User: I have a 70-residue minibinder against a phosphopantetheine-binding protein from Hyphomicrobiales.

Target: MTENPKDKAKLVDEIIEVIAAEGMIDRSKVTPDATIESLDLKSVDIVMILTALEEKFNVYIPMDGSLQEARDVKTLIDAIADHIVKEREKN

Starting design: SLLVKAMIASKKTFLKGLIAINDAMNKAIEPDGRNAGERLQANDAAFMSGLREFNKTMEKIKAEVIRANQ

Co-folded model of the target and the binder:
């Protein structure tokens, strides 16, 4: 079934909180038009963010495809959220 | 699921070692060296390659475990 828009927005908000916490970034700077480079996020930082999300949502995120190639925050968040939604639908 | 939790825990253990190696390799680079930027990029590429190989192995093991339980 399709994701409730309010539930998607809540998921995105939770992902933003993790990005800010793990990346040690002010939440206000984690905007859709921000880039991975502008936030000074290195590969290790991204991997640590994804690991925190794996634990929070109890999903395995196999660091491949669009997740590895994301250059902006919107693309990264969308890829993570889509993966989490897909894993929830298996239940 | 127990399988998913095991995969997450296994990755955390692997990453701990991989991050330590990456950190040590980066610390070995002279900050003002002629090729410091290229060496940092190479270390980053090696880090990501190691993680990609780990993920491939985990997916293969998951598939074999699922098949064995059918």
């Amino acid at each position: 079934m399709t994701e409730n828009p309010k539930d998607k927005a809540k998921l995105v908000d939770e992902i933003i909180e993790v990005i800010a916490a793990e990346g040690m970034i002010d939440r206000s700077k984690v905007t859709p038009d921000a880039t991975i480079e502008s936030l000074d996020l290195k590969s290790v930082d991204i991997v640590m963010i994804l690991t925190a999300l794996e634990e929070k949502f109890n999903v395995y995120i196999p660091m491949d495809g669009s997740l590895q190639e994301a250059r902006d925050v919107k693309t990264l968040i969308d890829a993570i959220a889509d993966h989490i939604v897909k894993e929830r639908e298996k239940n | 699921s127990l399988l998913v939790k095991a995969m997450i825990a296994s990755k955390k253990t692997f990453l701990k070692g991989l991050i330590a190696i990456n950190d040590a390799m980066n610390k070995a680079i002279e900050p003002d060296g002629r090729n410091a930027g290229e060496r940092l990029q190479a270390n980053d590429a090696a880090f990501m390659s190691g993680l990609r190989e780990f993920n491939k192995t985990m997916e293969k093991i998951k598939a074999e475990v699922i098949r064995a339980n059918q």

How does the binder sit on the target?

Expert: The structures and outcomes here are all computed, with no binding measured. The binder uses two helices. On the first, Val4, Lys5, Met7 and Ile8 lie along the target loop from Asn58 to Tyr60. Lys11 and Lys12 form salt bridges with target Glu54 and Glu55, while Leu15 and Ile19 cover target Val44, Val47 and Met48.

On the second helix, Asp44, Phe47, Met48 and Leu51 gather around target Ser43, Val44, Val47 and Met63. Binder Asn55 and Met58 meet target Tyr60.

User: Call the best design at each point the parent sequence. Does the S1T mutant retain, exceed or fall short of its binding?

Expert: It falls short in the prediction. Serine and threonine at the binder's N-terminus both only graze target Asn58, so the contacts don't explain the loss.

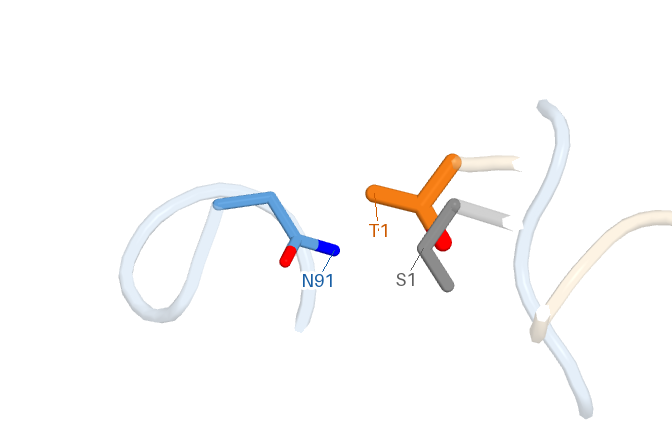
S1T with target Asn91, showing the old side chain in gray, the new one in orange and the target residue in blue. Each close-up shows one of several predicted models, with close polar atoms joined by dashes; the text follows the consensus of the predictions, so the two can differ.

User: Would L51V change how the binder holds the target?

Expert: No, predicted binding is essentially the same, and the parent sequence stays. Binder Leu51 touches target Val47 and Met63, while the shorter valine reaches only Met63. Binder Asn55 also trades its hydrogen bond to target Tyr60 for one to the Met63 backbone.

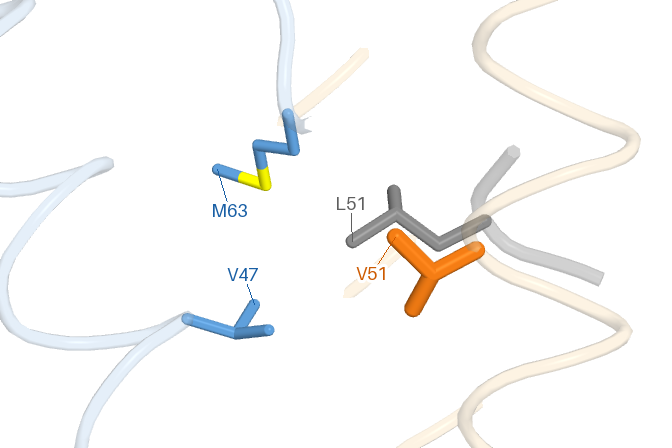
L51V with target Val47 and Met63.

User: Is binding worse or better with F47Y and F54I together?

Expert: Worse, as modelled. Binder Phe47 rests on target Ser43, Val44 and Val47, and tyrosine loses Val47. Binder Phe54 only brushes target Tyr60, whereas isoleucine meets Met63, and several neighboring contacts rearrange. The added hydroxyl may suit the valine patch poorly, but neither mutation is tested alone.

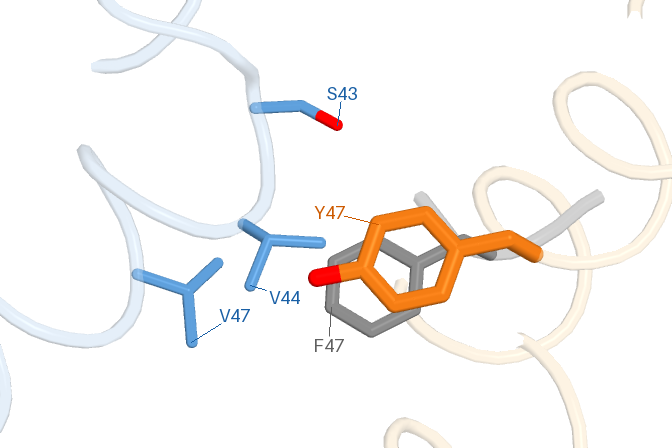
F47Y with target Ser43, Val44 and Val47.

User: Would a mutant with K5S and N55Y outcompete the parent sequence?

Expert: No, it is predicted to lose by a wide margin. Serine at binder position 5 gives up most of the contact with target Asn58. Tyrosine at 55 lies against target Tyr60, Pro62 and Met63 but lacks asparagine's hydrogen bond to Tyr60, and binder Phe47 and Leu51 lose some packing. Either mutation could contribute.

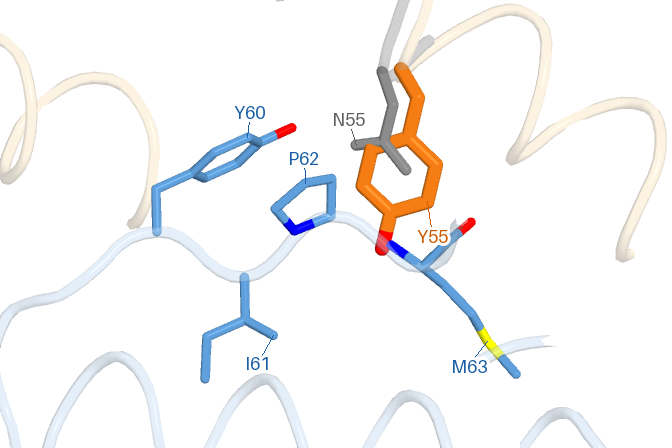
N55Y with target Tyr60, Ile61, Pro62 and Met63.

User: Does V4T with N43L match, exceed or fall short of the parent sequence?

Expert: Its computed binding falls short. Threonine, branched like valine, keeps the contact with target Val59, and binder position 43 has no lasting target contact as either residue. The interface offers no clear cause.

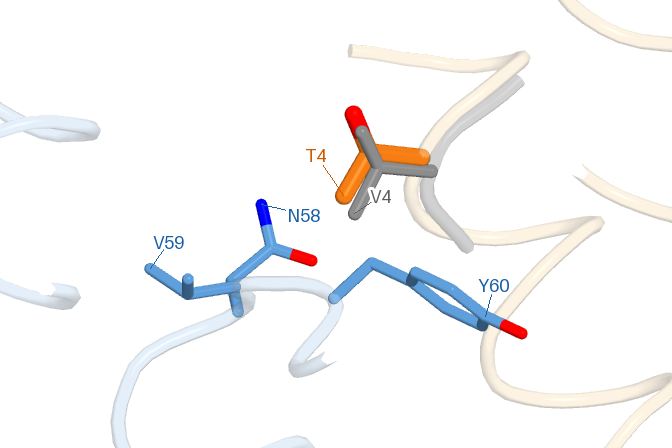
V4T with target Asn58, Val59 and Tyr60.

User: Would N55L alone make the binder bind any differently?

Expert: Yes, far more weakly, according to the prediction. Binder Asn55 hydrogen-bonds to target Tyr60 and sits against Pro62. Leucine only skims Tyr60 and Met63, and binder Leu51 loses its contact with target Met63. Since leucine is similar in size to asparagine, the missing polar group is the likely problem.

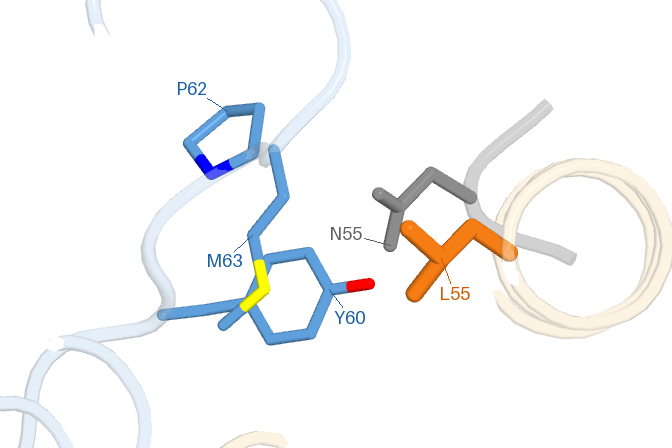
N55L with target Tyr60, Pro62 and Met63.

User: Is binding worse or better with K11N?

Expert: It is predicted to be much worse. Binder Lys11 pairs with target Glu54, lies against Tyr60 and hydrogen-bonds to the Ile61 backbone. The mutant cannot be placed reliably, so its contacts are unknown. Presumably a short, neutral asparagine replaces neither lysine's reach nor its charge.

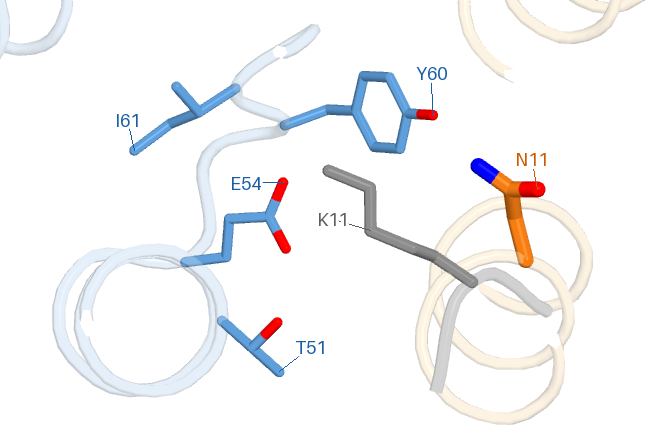
K11N laid onto the parent sequence's pose, with target Thr51, Glu54, Tyr60 and Ile61.

User: Would M7A with I19L beat the parent sequence to the target?

Expert: No, it would be expected to lose. Alanine at binder position 7 still touches target Tyr60, and leucine at 19 still meets target Val44 and Met48, though binder Phe47 slips off target Ser43. Less cover over Tyr60 or the altered branching at 19 might be responsible.

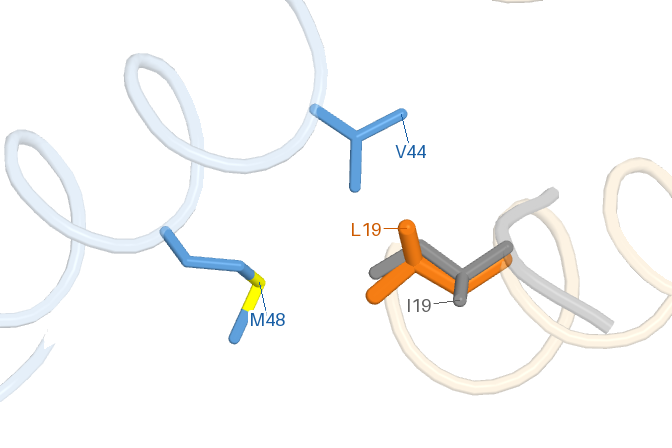
I19L with target Val44 and Met48.

User: Does E59L retain, exceed or fall short of the parent sequence's binding?

Expert: It exceeds it in the prediction, so E59L joins the parent sequence. Glu59, on the binder's second helix, hardly reaches target Tyr60 and Pro62, whereas leucine settles against Pro62. Binder Met48 also replaces Leu51 against target Met63. Proline's nonpolar ring plausibly suits a hydrocarbon neighbor better than a carboxylate.

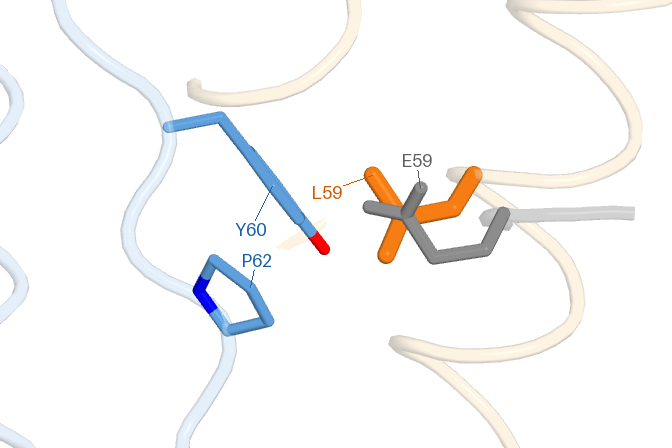
E59L with target Tyr60 and Pro62.

User: Would M7R with R52T alter binding?

Expert: Yes, modelled binding is far weaker, with no dependable bound arrangement. In the parent sequence, binder Met7 leans on target Tyr60, while binder Arg52 only grazes target Gln68. A new positive charge near binder Lys11 could be disruptive, but the effects of the two mutations cannot be separated.

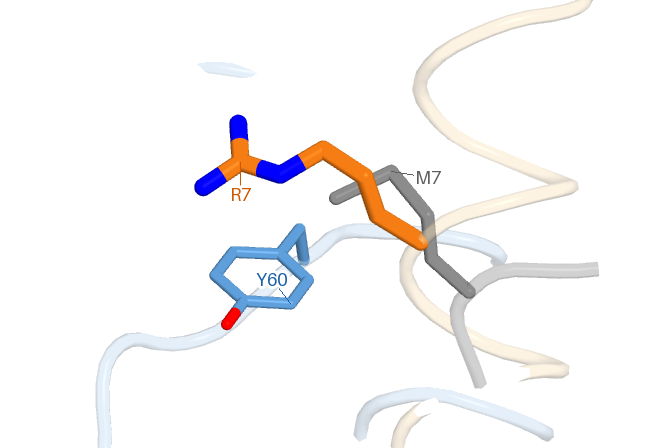
M7R with target Tyr60.

User: Is binding worse or better with R52H and L59W?

Expert: Far worse, by the prediction. Histidine at binder position 52 only brushes target Asp64 and Gln68. Tryptophan at 59 keeps target Pro62 and adds Tyr60, while binder Met48 shifts from target Met63 to Val47. The large ring may crowd the loop, or losing arginine may matter. Added contacts do not guarantee a better design.

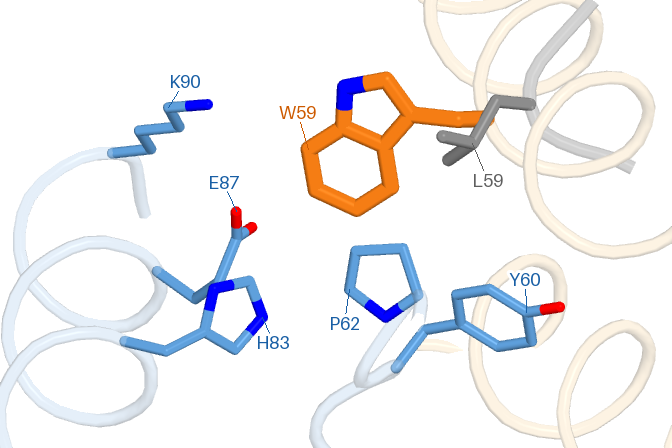
L59W with target Tyr60, Pro62, His83, Glu87 and Lys90.

User: Would V4T with N55D outcompete the parent sequence?

Expert: Yes, the prediction suggests it would, and both mutations are carried forward alongside E59L. Binder Thr4 touches target Asn58 as well as Val59. Binder Asp55 keeps the hydrogen bond to target Tyr60 and adds one to the Met63 backbone. Binder Leu51 and Arg52 also gain contact with target Met63, and binder Met48 with target Gln68.

A carboxylate is a good acceptor for an exposed backbone NH, which makes N55D a plausible contributor. V4T also appears in the poorer mutant with N43L, but no mutant isolates either mutation.

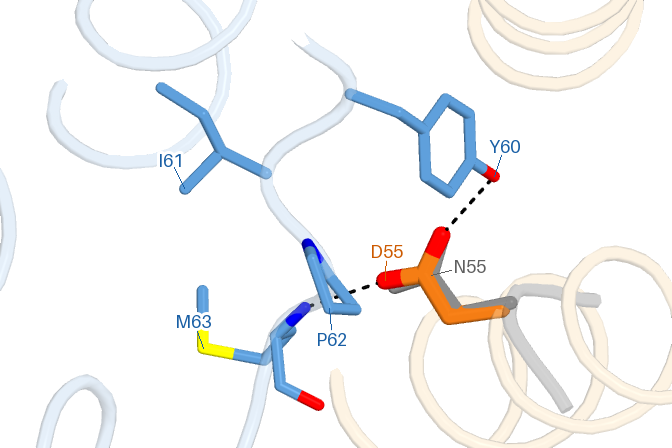
N55D with target Tyr60, Ile61, Pro62 and Met63.

User: On this parent sequence, does L51V retain, raise or lower binding?

Expert: It retains the predicted binding and is not adopted. Here both leucine and valine reach target Val47 and Met63. With similar results in two backgrounds, this position seems to tolerate a smaller hydrophobic side chain.

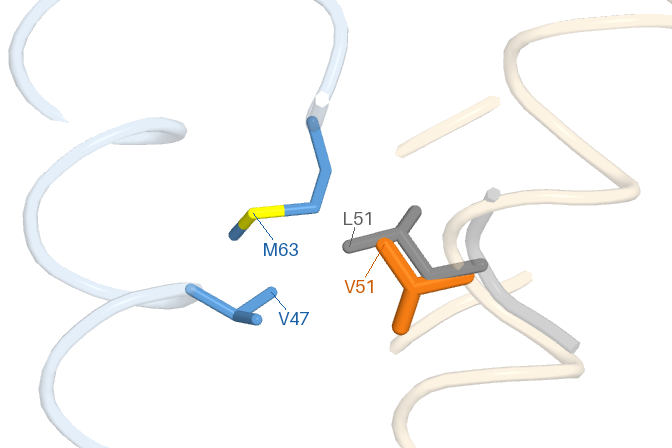
L51V beside target Val47 and Met63.

User: Would A45E leave the binder binding any differently?

Expert: No, essentially no differently as modelled, so Ala45 stays. Neither side chain at this second-helix position steadily touches the target. Binder Lys12 loses packing against target Glu55, as does binder Arg52 against target Asp64, at no evident cost.

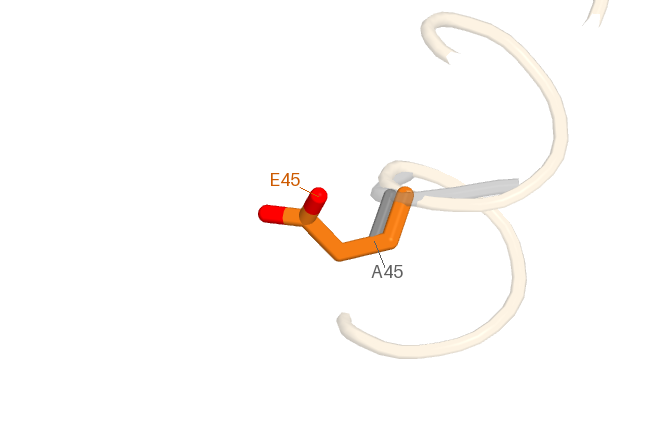
A45E, with no target residue close enough to be drawn.

User: Is binding worse or better with D55F?

Expert: Much worse in the prediction, and the mutant has no trustworthy pose. Phenylalanine cannot make aspartate's hydrogen bonds to target Tyr60 and the Met63 backbone, and its ring may also be too bulky for the site.

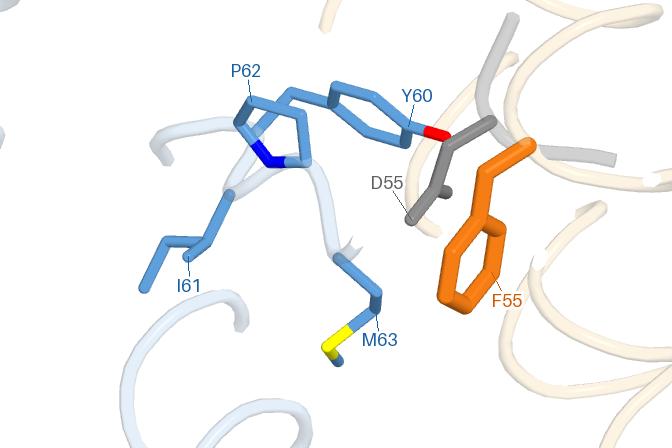
D55F with target Tyr60, Ile61, Pro62 and Met63.

User: Would the D55L mutant outcompete the parent sequence?

Expert: No, it is expected to lose heavily, and its placement is again uncertain. Leucine is smaller than phenylalanine but equally unable to hydrogen-bond through its side chain, so bulk alone seems an unlikely explanation. The variants at 55 together point to a need for a short, polar residue facing the target loop.

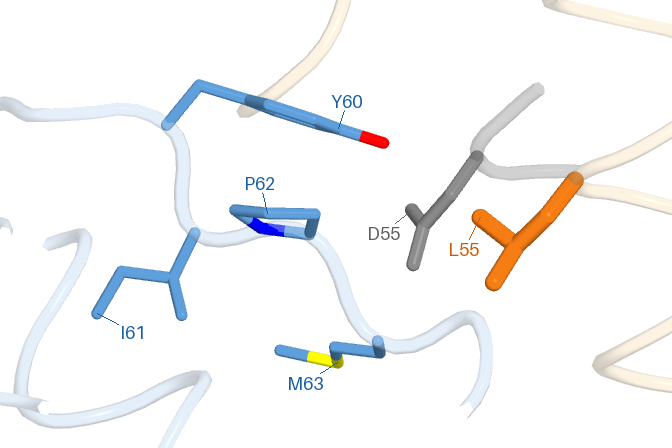
D55L with target Tyr60, Ile61, Pro62 and Met63.

User: Does K12R with D44T retain, exceed or fall short of the parent sequence's binding?

Expert: It roughly retains it, as computed, and neither mutation is kept. Arginine at binder position 12 only skims target Thr51 and Glu55, giving up lysine's salt bridge. Threonine at 44 loses the hydrogen bond to target Ser43, which binder Phe47 also leaves. These polar links may be dispensable, or a new contact between binder Met48 and target Val47 may compensate.

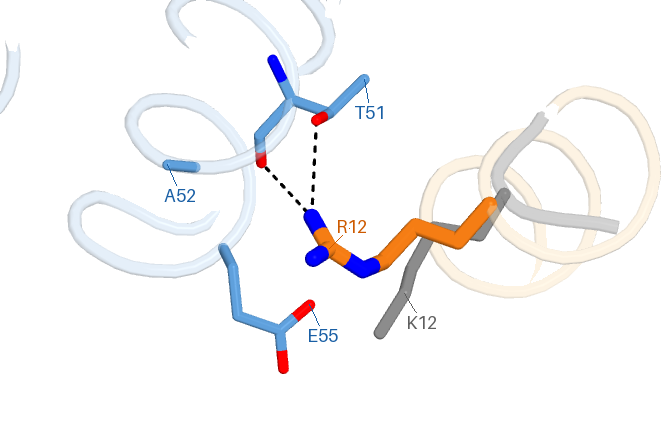
K12R with target Thr51, Ala52 and Glu55.

User: Which design ranks highest overall?

Expert: The one carrying V4T, N55D and E59L. It is predicted to bind far better than the starting design, with a confidently modelled interface.

Final design: SLLTKAMIASKKTFLKGLIAINDAMNKAIEPDGRNAGERLQANDAAFMSGLREFDKTMLKIKAEVIRANQ

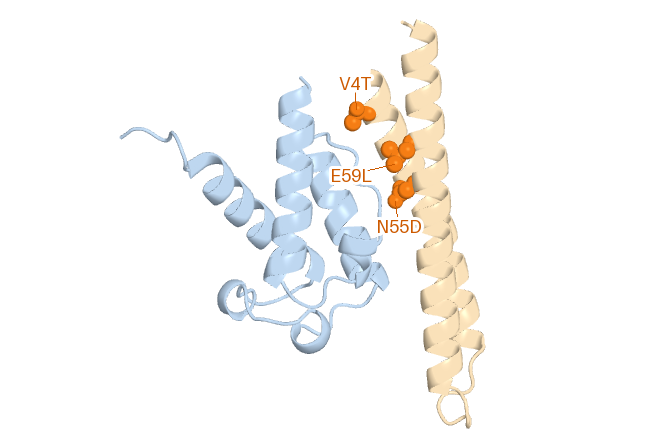
The whole final complex, with the target in pale blue, the binder in pale orange and the side chains that differ from the start as orange spheres.

User: What does this target want from a binder?

Expert: The predictions favor polar anchors on the target loop from Tyr60 to Met63, surrounded by nonpolar packing. One anchor is binder Lys11, whose long, charged side chain links target Glu54 and the Ile61 backbone. The other is a short hydrogen-bonding residue at binder position 55, aspartate in the best design, facing target Tyr60 and the Met63 backbone.

Around these, they favor binder Leu59 on target Pro62, binder Met7 and Met58 on target Tyr60, and hydrophobic residues at binder positions 15, 19, 47 and 51 over target Val44 and Val47. Binder positions 12, 44, 45 and 51 tolerate the substitutions tried.

They argue most clearly against asparagine at 11 and against nonpolar or aromatic residues at 55. Arginine or alanine at 7, tyrosine at 47 and tryptophan at 59 also look risky, though each appears only alongside another mutation.